# Designing an antibody Fv against glutaredoxin

Target, glutaredoxin: MQPVEIYSSPLCGFCHAAKRLLKQKGVNFSEINVLAQPARKSEMLKRANGRHTVPQIFVGKTHVGGYDELSALERAGKLDALLGK

Starting Fv, numbered sequentially along each chain: VH: QVQLVQSGAEVKKPGASVKVSCKASGYTFTDYGISWVRQAPGQGIEWMGWIDPRFGFTNYAQKVQGRVTMTTDRSTSTAYMDLRSLRSDDTAVYYCARFPFDFEYDDENYDYSAVWGQGTTVTVSS VL: DVVMTQSPLSLPVTLGQPASISCRSSQSLYVPGWGDEFNWFQQRPGQSPRRLIYKGSSRESGVPDRFSGSGSGTDFTLKISRVEAEDVGFYYCMQSIQVPPTFGGGTKVEIK

Here is the predicted structure of the unmutated complex.
């Protein structure tokens, strides 16, 4: 199973929705709160090729994107394979 | 034009509840979170909480946790703040506000302006 | 919580003269590659607040250019280059770097 990381904010509806989907998949993930750790926001900006919005979701080396991209993978039946399930 | 229009002033007794409404217009209601803040007479501004209208997620300030419920009605583009078990120190002007937290959307059409409602005076007295 | 400390609490000013308000945060608000999560609000008598400045120094649309914000990290300043009668009221700083967002105690600007 590849590591899953989500950059998030507590005042972000899409962030909560992304975490809910990952929990429904039974996936352990690392949550990185960019509102509490400014250095981790800078890290997100670099890893996400300049994208400044949350959520930003990574599965192993793969940049999935935000909630729209995550949910699209689930609707297409491709999310389980990406997660290594 | 983006507007937040709040319900009128309320006078309540200690122990009662108050529900303040905040009707949004001029933008897509589900695209922006709504915060509630209050300002007691002669005091500073205190954040009470936030609600996401798309999914209904909330985050409440510790001071009002357990006494506040924030909801929305997407069909009327209206946010609500229900504060229960009122005390005299809940006397304040209550504002809804659309505070853009700059990280929510990667859309060049996202309006990052801060917009406040006109305020709702709630007076709690015996 | 991040503590926001404004000074002065009361600022009597003369029309046409400059004014300056300071705000200090208990921790850095700076995000490398992005800017500061720091805002200035104005509240005129009997009105709701409006935002003047975001990201420490960016002026909100429709705000006169006599208002400017400067500073970074923990120390921020709002300047009014030439005070006008309509500038009377309260000014608040606010941090948006973490939850809860918190406000300074306010600065009352009034004509002496």

Every structure and binding effect described here is predicted by computation, not measured.

## Candidate 1

Heavy-chain Phe55→Val is paired with light-chain Gly33→Phe. Phe55 rests against target Gly13, Phe14 and Ala17, while Gly33 grazes target Ser42 and Leu45.

The pair is predicted to impair binding and is dropped. No reliable pose emerges, so the cause is uncertain: valine may cover too little of the helix, or the light-chain loop may need glycine's small size and flexibility.

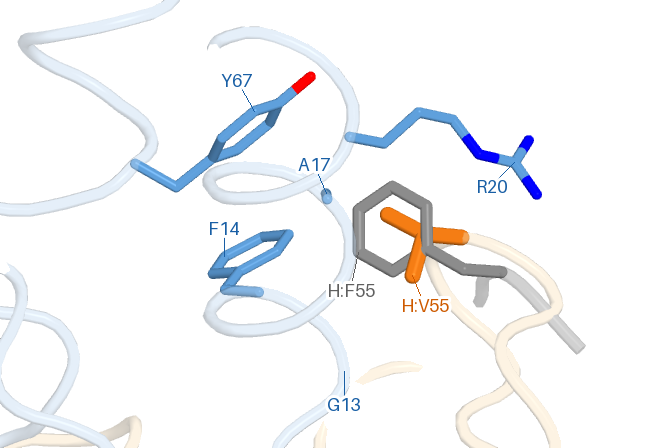
Heavy-chain Phe55→Val near target Gly13, Phe14 and Ala17, with the old side chain gray, the new one orange and target residues blue. In every panel, a dashed line is a polar contact in that particular model; a bond that most other predictions lack is treated as absent in the text.

## Candidate 2

The mutations are heavy-chain Asp106→Glu and light-chain Pro32→Ile. Asp106 forms a salt bridge with target Arg51 and packs against Thr53. The backbone of Pro32 hydrogen-bonds to target Ser42.

Predicted affinity rises, and both mutations are kept. Ile32 preserves the backbone bond, but Glu106 loses the salt bridge and only brushes Thr53. These contacts do not account for the gain.

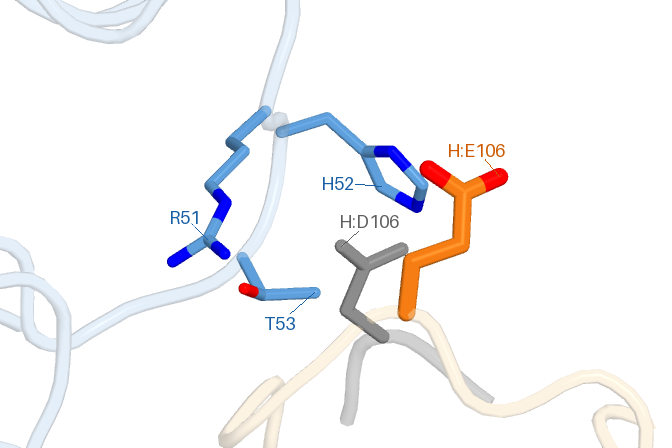
Heavy-chain Asp106→Glu beside target Arg51, His52 and Thr53.

## Candidate 3

Two heavy-chain neighbors change: Asp102→Tyr and Phe103→Tyr. Asp102 has no stable contact, whereas Phe103 lies against target His52 and Thr53 and forms a backbone-to-backbone hydrogen bond with Val54.

The score is essentially level with the best design so far, which stands. Tyr103 keeps the backbone bond but not the packing, and Tyr102 touches His52 and Thr53 only lightly.

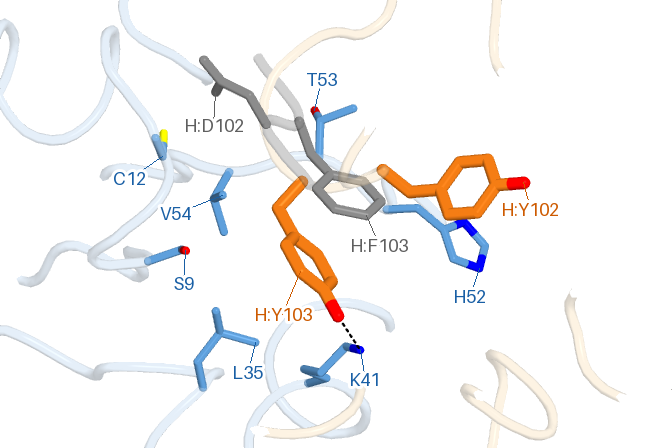
Heavy-chain Asp102→Tyr and Phe103→Tyr with target His52, Thr53 and Val54.

## Candidate 4

Heavy-chain Asn59→Lys accompanies light-chain Ile32→Thr. Asn59 contacts target Leu11, and Ile32 supplies the backbone bond to target Ser42.

The calculation shows no real preference, so neither is adopted. Lys59 still meets Leu11, while Thr32 merely skims target Pro38, Lys41 and Ser42. Elsewhere, a salt bridge from light-chain Glu37 to Lys41 disappears and packing appears on target Leu35 and Tyr67, so gains may offset losses.

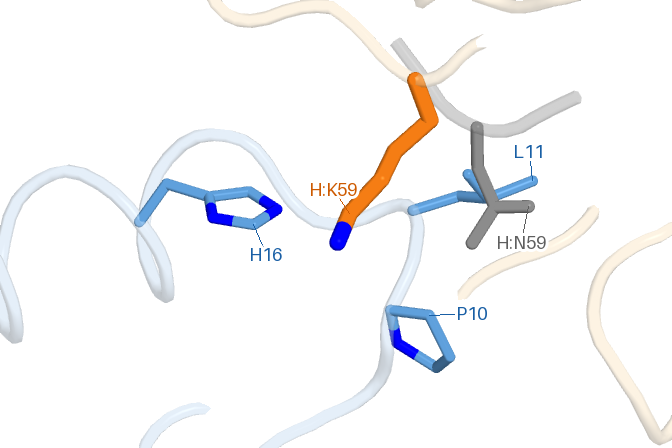
Heavy-chain Asn59→Lys near target Pro10, Leu11 and His16.

## Candidate 5

Heavy-chain Phe103→Tyr returns, now with light-chain Pro101→Leu. Phe103 contacts target His52, Thr53 and Val54, and Pro101 makes no lasting contact.

This candidate is far superior by the score and becomes the best design so far. Tyr103 retains the Val54 backbone bond and packs on target Ser9 and Leu35, while Leu101 reaches target Leu11. Because Tyr103 brought no gain alongside Tyr102, burying more of the hydrophobic Leu11 is an attractive explanation, although neither mutation is tested alone.

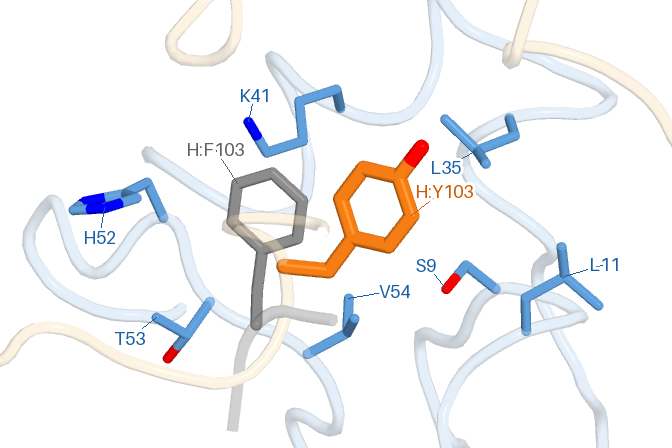
Heavy-chain Phe103→Tyr among target Ser9, Leu35, His52, Thr53 and Val54.

## Candidate 6

Heavy-chain Trp50→Val and Phe57→Glu replace two aromatic residues. Trp50 covers target Leu11 and Cys12, and Phe57 lies along target His16, Ala17 and Arg20.

Predicted affinity falls sharply, and the pair is discarded. The model yields no trustworthy pose. Probably a small branched residue and a charged one cannot replace the broad nonpolar faces of two rings.

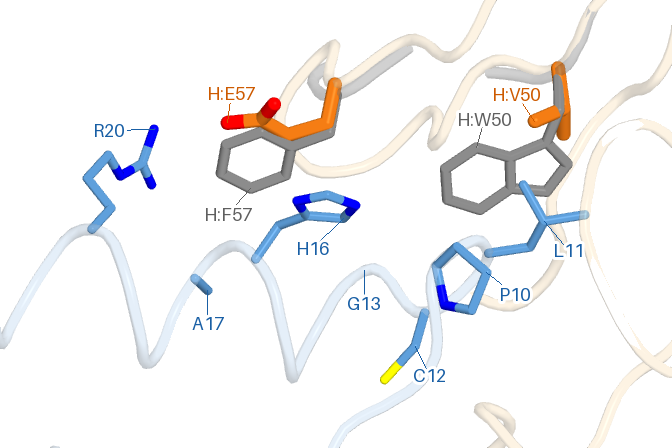
Heavy-chain Trp50→Val and Phe57→Glu, overlaid on the earlier design's pose, near target Leu11, Cys12, His16 and Arg20.

## Candidate 7

Heavy-chain Asp102→Pro is combined with the heavy-chain reversion Glu106→Asp. Asp102 lightly touches target His52, and Glu106 now packs against target Thr53.

Predicted binding hardly moves, and the best design so far is retained. Pro102 makes no stable contact and Asp106 just reaches Thr53, suggesting that both positions are peripheral. Nearby, heavy-chain Phe101 trades target Leu11 for Cys12 and Val54.

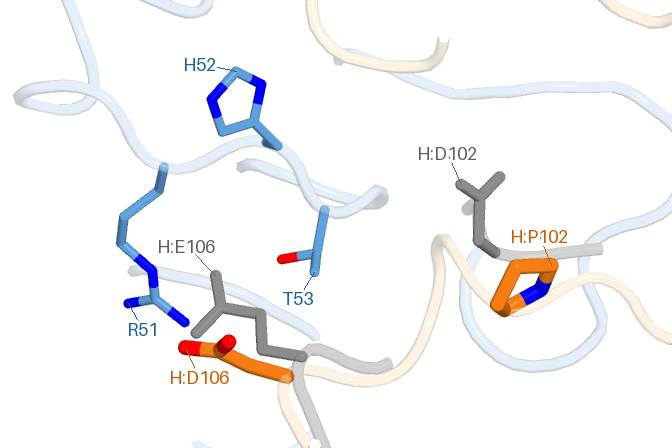
Heavy-chain Asp102→Pro and Glu106→Asp beside target Arg51, His52 and Thr53.

## Candidate 8

Here heavy-chain Phe55→Trp joins light-chain Ile97→Val. Phe55 contacts target Gly13, Phe14, Ala17 and Tyr67, and Ile97 sits against target Leu35.

The two designs score about equally, so nothing is carried forward. Trp55 meets the same four residues, Val97 nearly loses Leu35, and heavy-chain Arg54 leaves Phe14. The patch under position 55 appears to accept either ring.

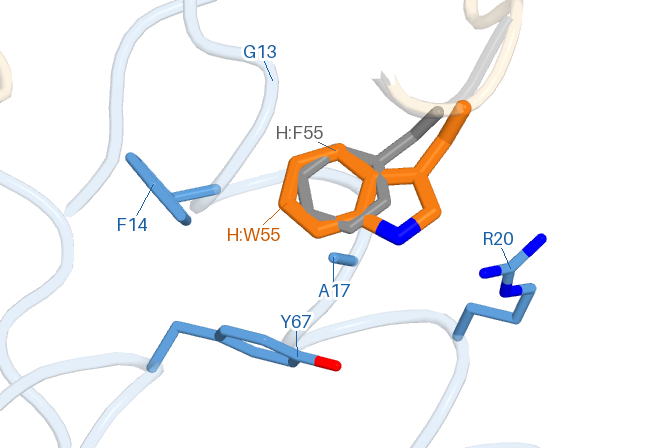
Heavy-chain Phe55→Trp over target Gly13, Phe14, Ala17 and Tyr67.

## Candidate 9

The heavy chain receives Phe57→Ser and Phe101→Ser. Phe57 spans target His16, Ala17 and Arg20, while Phe101 packs against target Leu11.

The calculation disfavors this candidate, and it is set aside. Ser57 reaches only His16, and Ser101 has no persistent contact. Small polar side chains likely leave bare the surface that the rings covered.

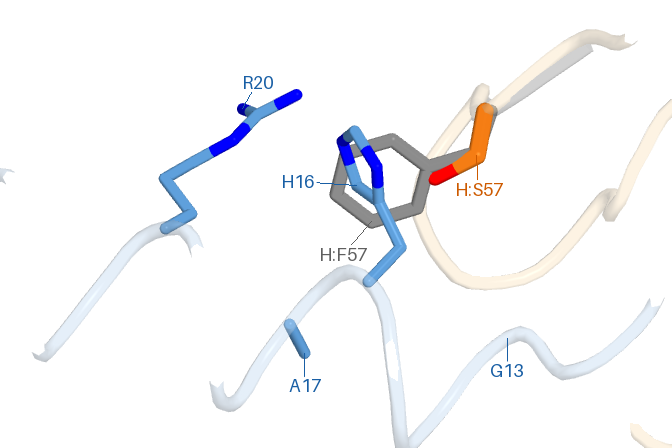
Heavy-chain Phe57→Ser near target His16, Ala17 and Arg20.

## Candidate 10

Heavy-chain Glu104→Ile comes with light-chain Val99→Leu. Glu104 packs on target Cys12 and Phe14 and hydrogen-bonds to the backbone of Gly13 and Phe14. Val99 contacts target Pro10 and Leu11.

These mutations are expected to reduce affinity greatly and are not kept. Ile104 makes only glancing contacts and no hydrogen bonds. Gly13 and Phe14 begin a helix, where exposed backbone NH groups suit a carboxylate, so losing glutamate is plausibly costly. Leu99 keeps both contacts, but heavy-chain Trp47 and Asn59 lose Leu11, perhaps through crowding.

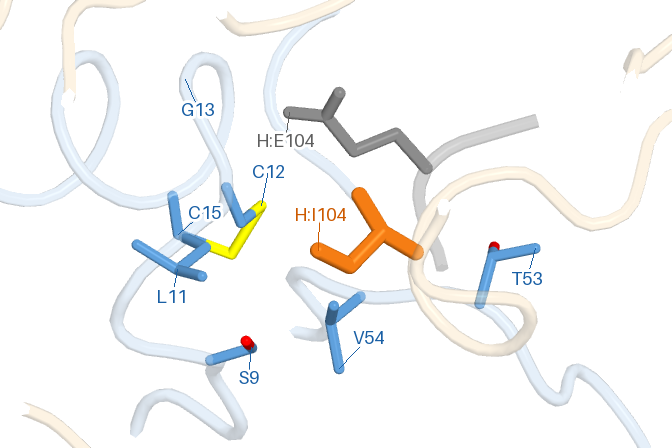
Heavy-chain Glu104→Ile near target Leu11, Cys12, Gly13 and Val54.

## Candidate 11

The same positions take heavy-chain Glu104→Leu and light-chain Val99→Trp. Glu104 again starts out bonded to the target's Gly13 and Phe14 backbone, with Val99 against Pro10 and Leu11.

By the score this candidate is far inferior, and it is rejected. Without a dependable pose, its contacts cannot be read. Leucine, like isoleucine, has no side-chain hydrogen-bond acceptor, and tryptophan may be too bulky beside Leu11.

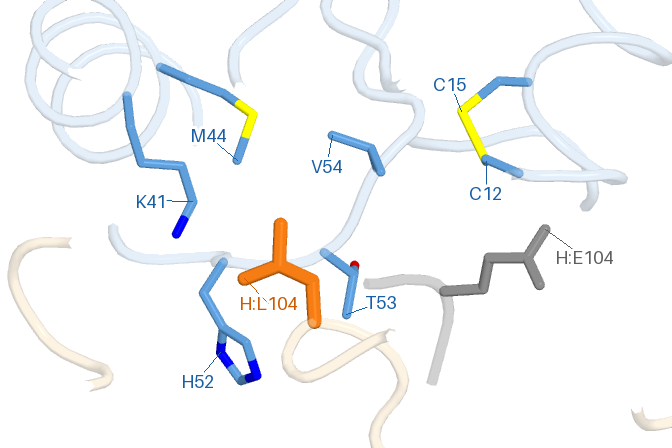
Heavy-chain Glu104→Leu, overlaid on the earlier design's pose, near target Cys12, Cys15, Thr53 and Val54.

## Candidate 12

Light-chain Val99→Phe and Leu101→Phe alter two residues that contact target Leu11. Val99 also meets target Pro10.

The pair is predicted to impair binding severely and goes no further. Both rings touch Leu11, but Phe99 loses Pro10, and heavy-chain Trp47, Trp50 and Asp52 lose target Leu11, Cys12 and Gly13, respectively. The extra bulk probably pushes this target segment away from the heavy chain.

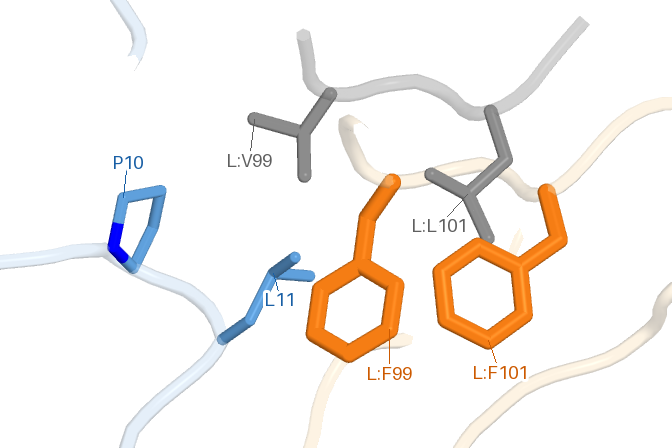
Light-chain Val99→Phe and Leu101→Phe beside target Pro10 and Leu11.

## Candidate 13

The light chain takes Glu37→Leu and Ile97→Met. Glu37 by now has no consistent target contact, and Ile97 packs against target Leu35.

The calculation favors this candidate, making it the best design so far. Met97 contacts both Leu35 and target Pro38, while Leu37 grazes Leu35. Methionine's longer, flexible chain may fit this nonpolar patch better, and removing an unpaired charge nearby may also help.

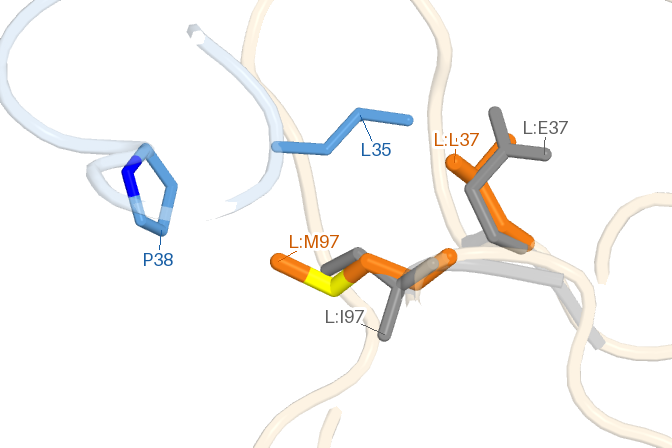
Light-chain Glu37→Leu and Ile97→Met with target Leu35 and Pro38.

## Candidate 14

Heavy-chain Asp52→Gln is paired with heavy-chain Phe57→Leu. Asp52 lies against target Gly13, and Phe57 against target His16, Ala17 and Arg20.

Predicted affinity falls, so both are dropped. Gln52 scarcely meets Gly13, and Leu57 retains only His16. Despite a little new packing elsewhere, heavy-chain Trp47 loses target Leu11 and Trp50 loses Cys12 and His16. Hydrophobicity alone may not suffice at position 57, where the ring's reach seems to matter.

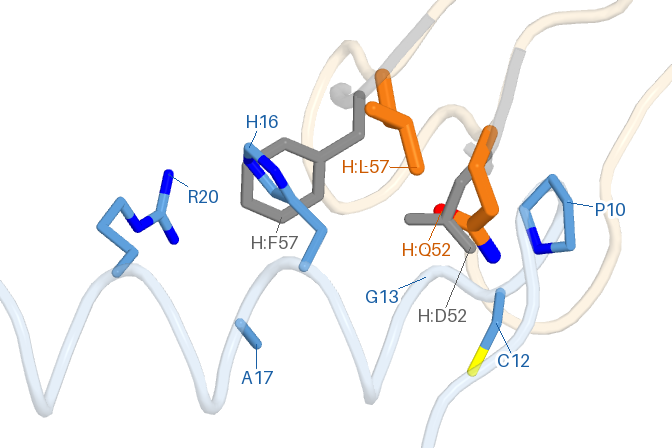
Heavy-chain Asp52→Gln and Phe57→Leu near target Gly13, His16, Ala17 and Arg20.

## Candidate 15

Heavy-chain Phe57→Ala and light-chain Val31→Gly each shorten a side chain. Phe57 covers target His16, Ala17 and Arg20, while Val31 contacts target Leu35 and Lys41.

The expected result is a large reduction in affinity, and neither mutation is kept. Ala57 reaches only His16, and Gly31 loses steady contact. Heavy-chain Trp50 also leaves His16 and light-chain Met97 leaves Leu35, suggesting that packing loosens on both sides of the interface.

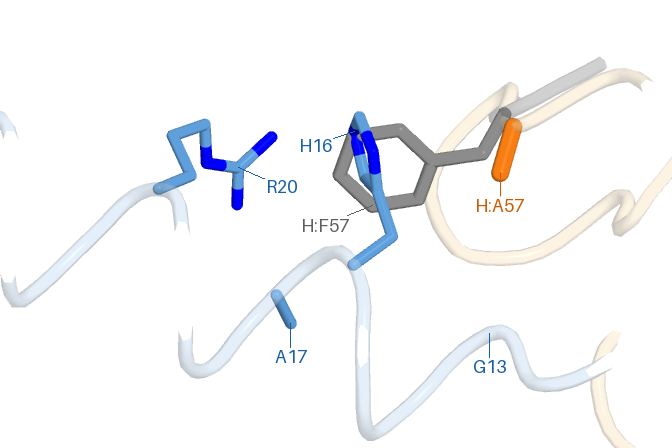
Heavy-chain Phe57→Ala near target His16, Ala17 and Arg20.

## The final design and the target's preferences

Candidate 13 is the best overall, with a confidently modelled interface and far better predicted binding than the start. It carries heavy-chain Phe103→Tyr and Asp106→Glu, and light-chain Pro32→Ile, Glu37→Leu, Ile97→Met and Pro101→Leu.

Final sequence: VH: QVQLVQSGAEVKKPGASVKVSCKASGYTFTDYGISWVRQAPGQGIEWMGWIDPRFGFTNYAQKVQGRVTMTTDRSTSTAYMDLRSLRSDDTAVYYCARFPFDYEYEDENYDYSAVWGQGTTVTVSS VL: DVVMTQSPLSLPVTLGQPASISCRSSQSLYVIGWGDLFNWFQQRPGQSPRRLIYKGSSRESGVPDRFSGSGSGTDFTLKISRVEAEDVGFYYCMQSMQVPLTFGGGTKVEIK

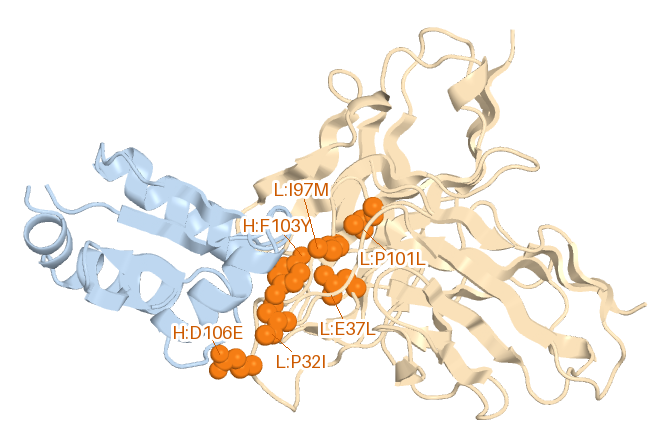
The final complex, with the target pale blue, the binder pale orange and side chains that differ from the start shown as orange spheres.

Because mutations come in pairs, preferences at single positions are inferences. The predictions favor a snug, largely nonpolar enclosure for target Leu11, built from heavy-chain Trp47, Trp50 and Phe101 and the modest aliphatic side chains of light-chain Val99 and Leu101.

Along the target helix from Gly13 to Arg20, they favor aromatic residues: phenylalanine or tryptophan at heavy-chain 55, and phenylalanine at 57. Heavy-chain Glu104 supplies a hydrogen-bond acceptor at the start of that helix, and Tyr103 bonds to the backbone of target Leu11 and Val54. Around target Leu35, Pro38 and Lys41, the favored design uses hydrophobic light-chain Val31, Ile32, Trp34 and Met97.

The starting salt bridges appear dispensable, and heavy-chain 59, 102 and 106 seem tolerant of the changes tried. The predictions argue against shrinking the heavy-chain aromatics, replacing Glu104 with a hydrophobic residue, stripping the side chain from light-chain 31, or enlarging light-chain Val99.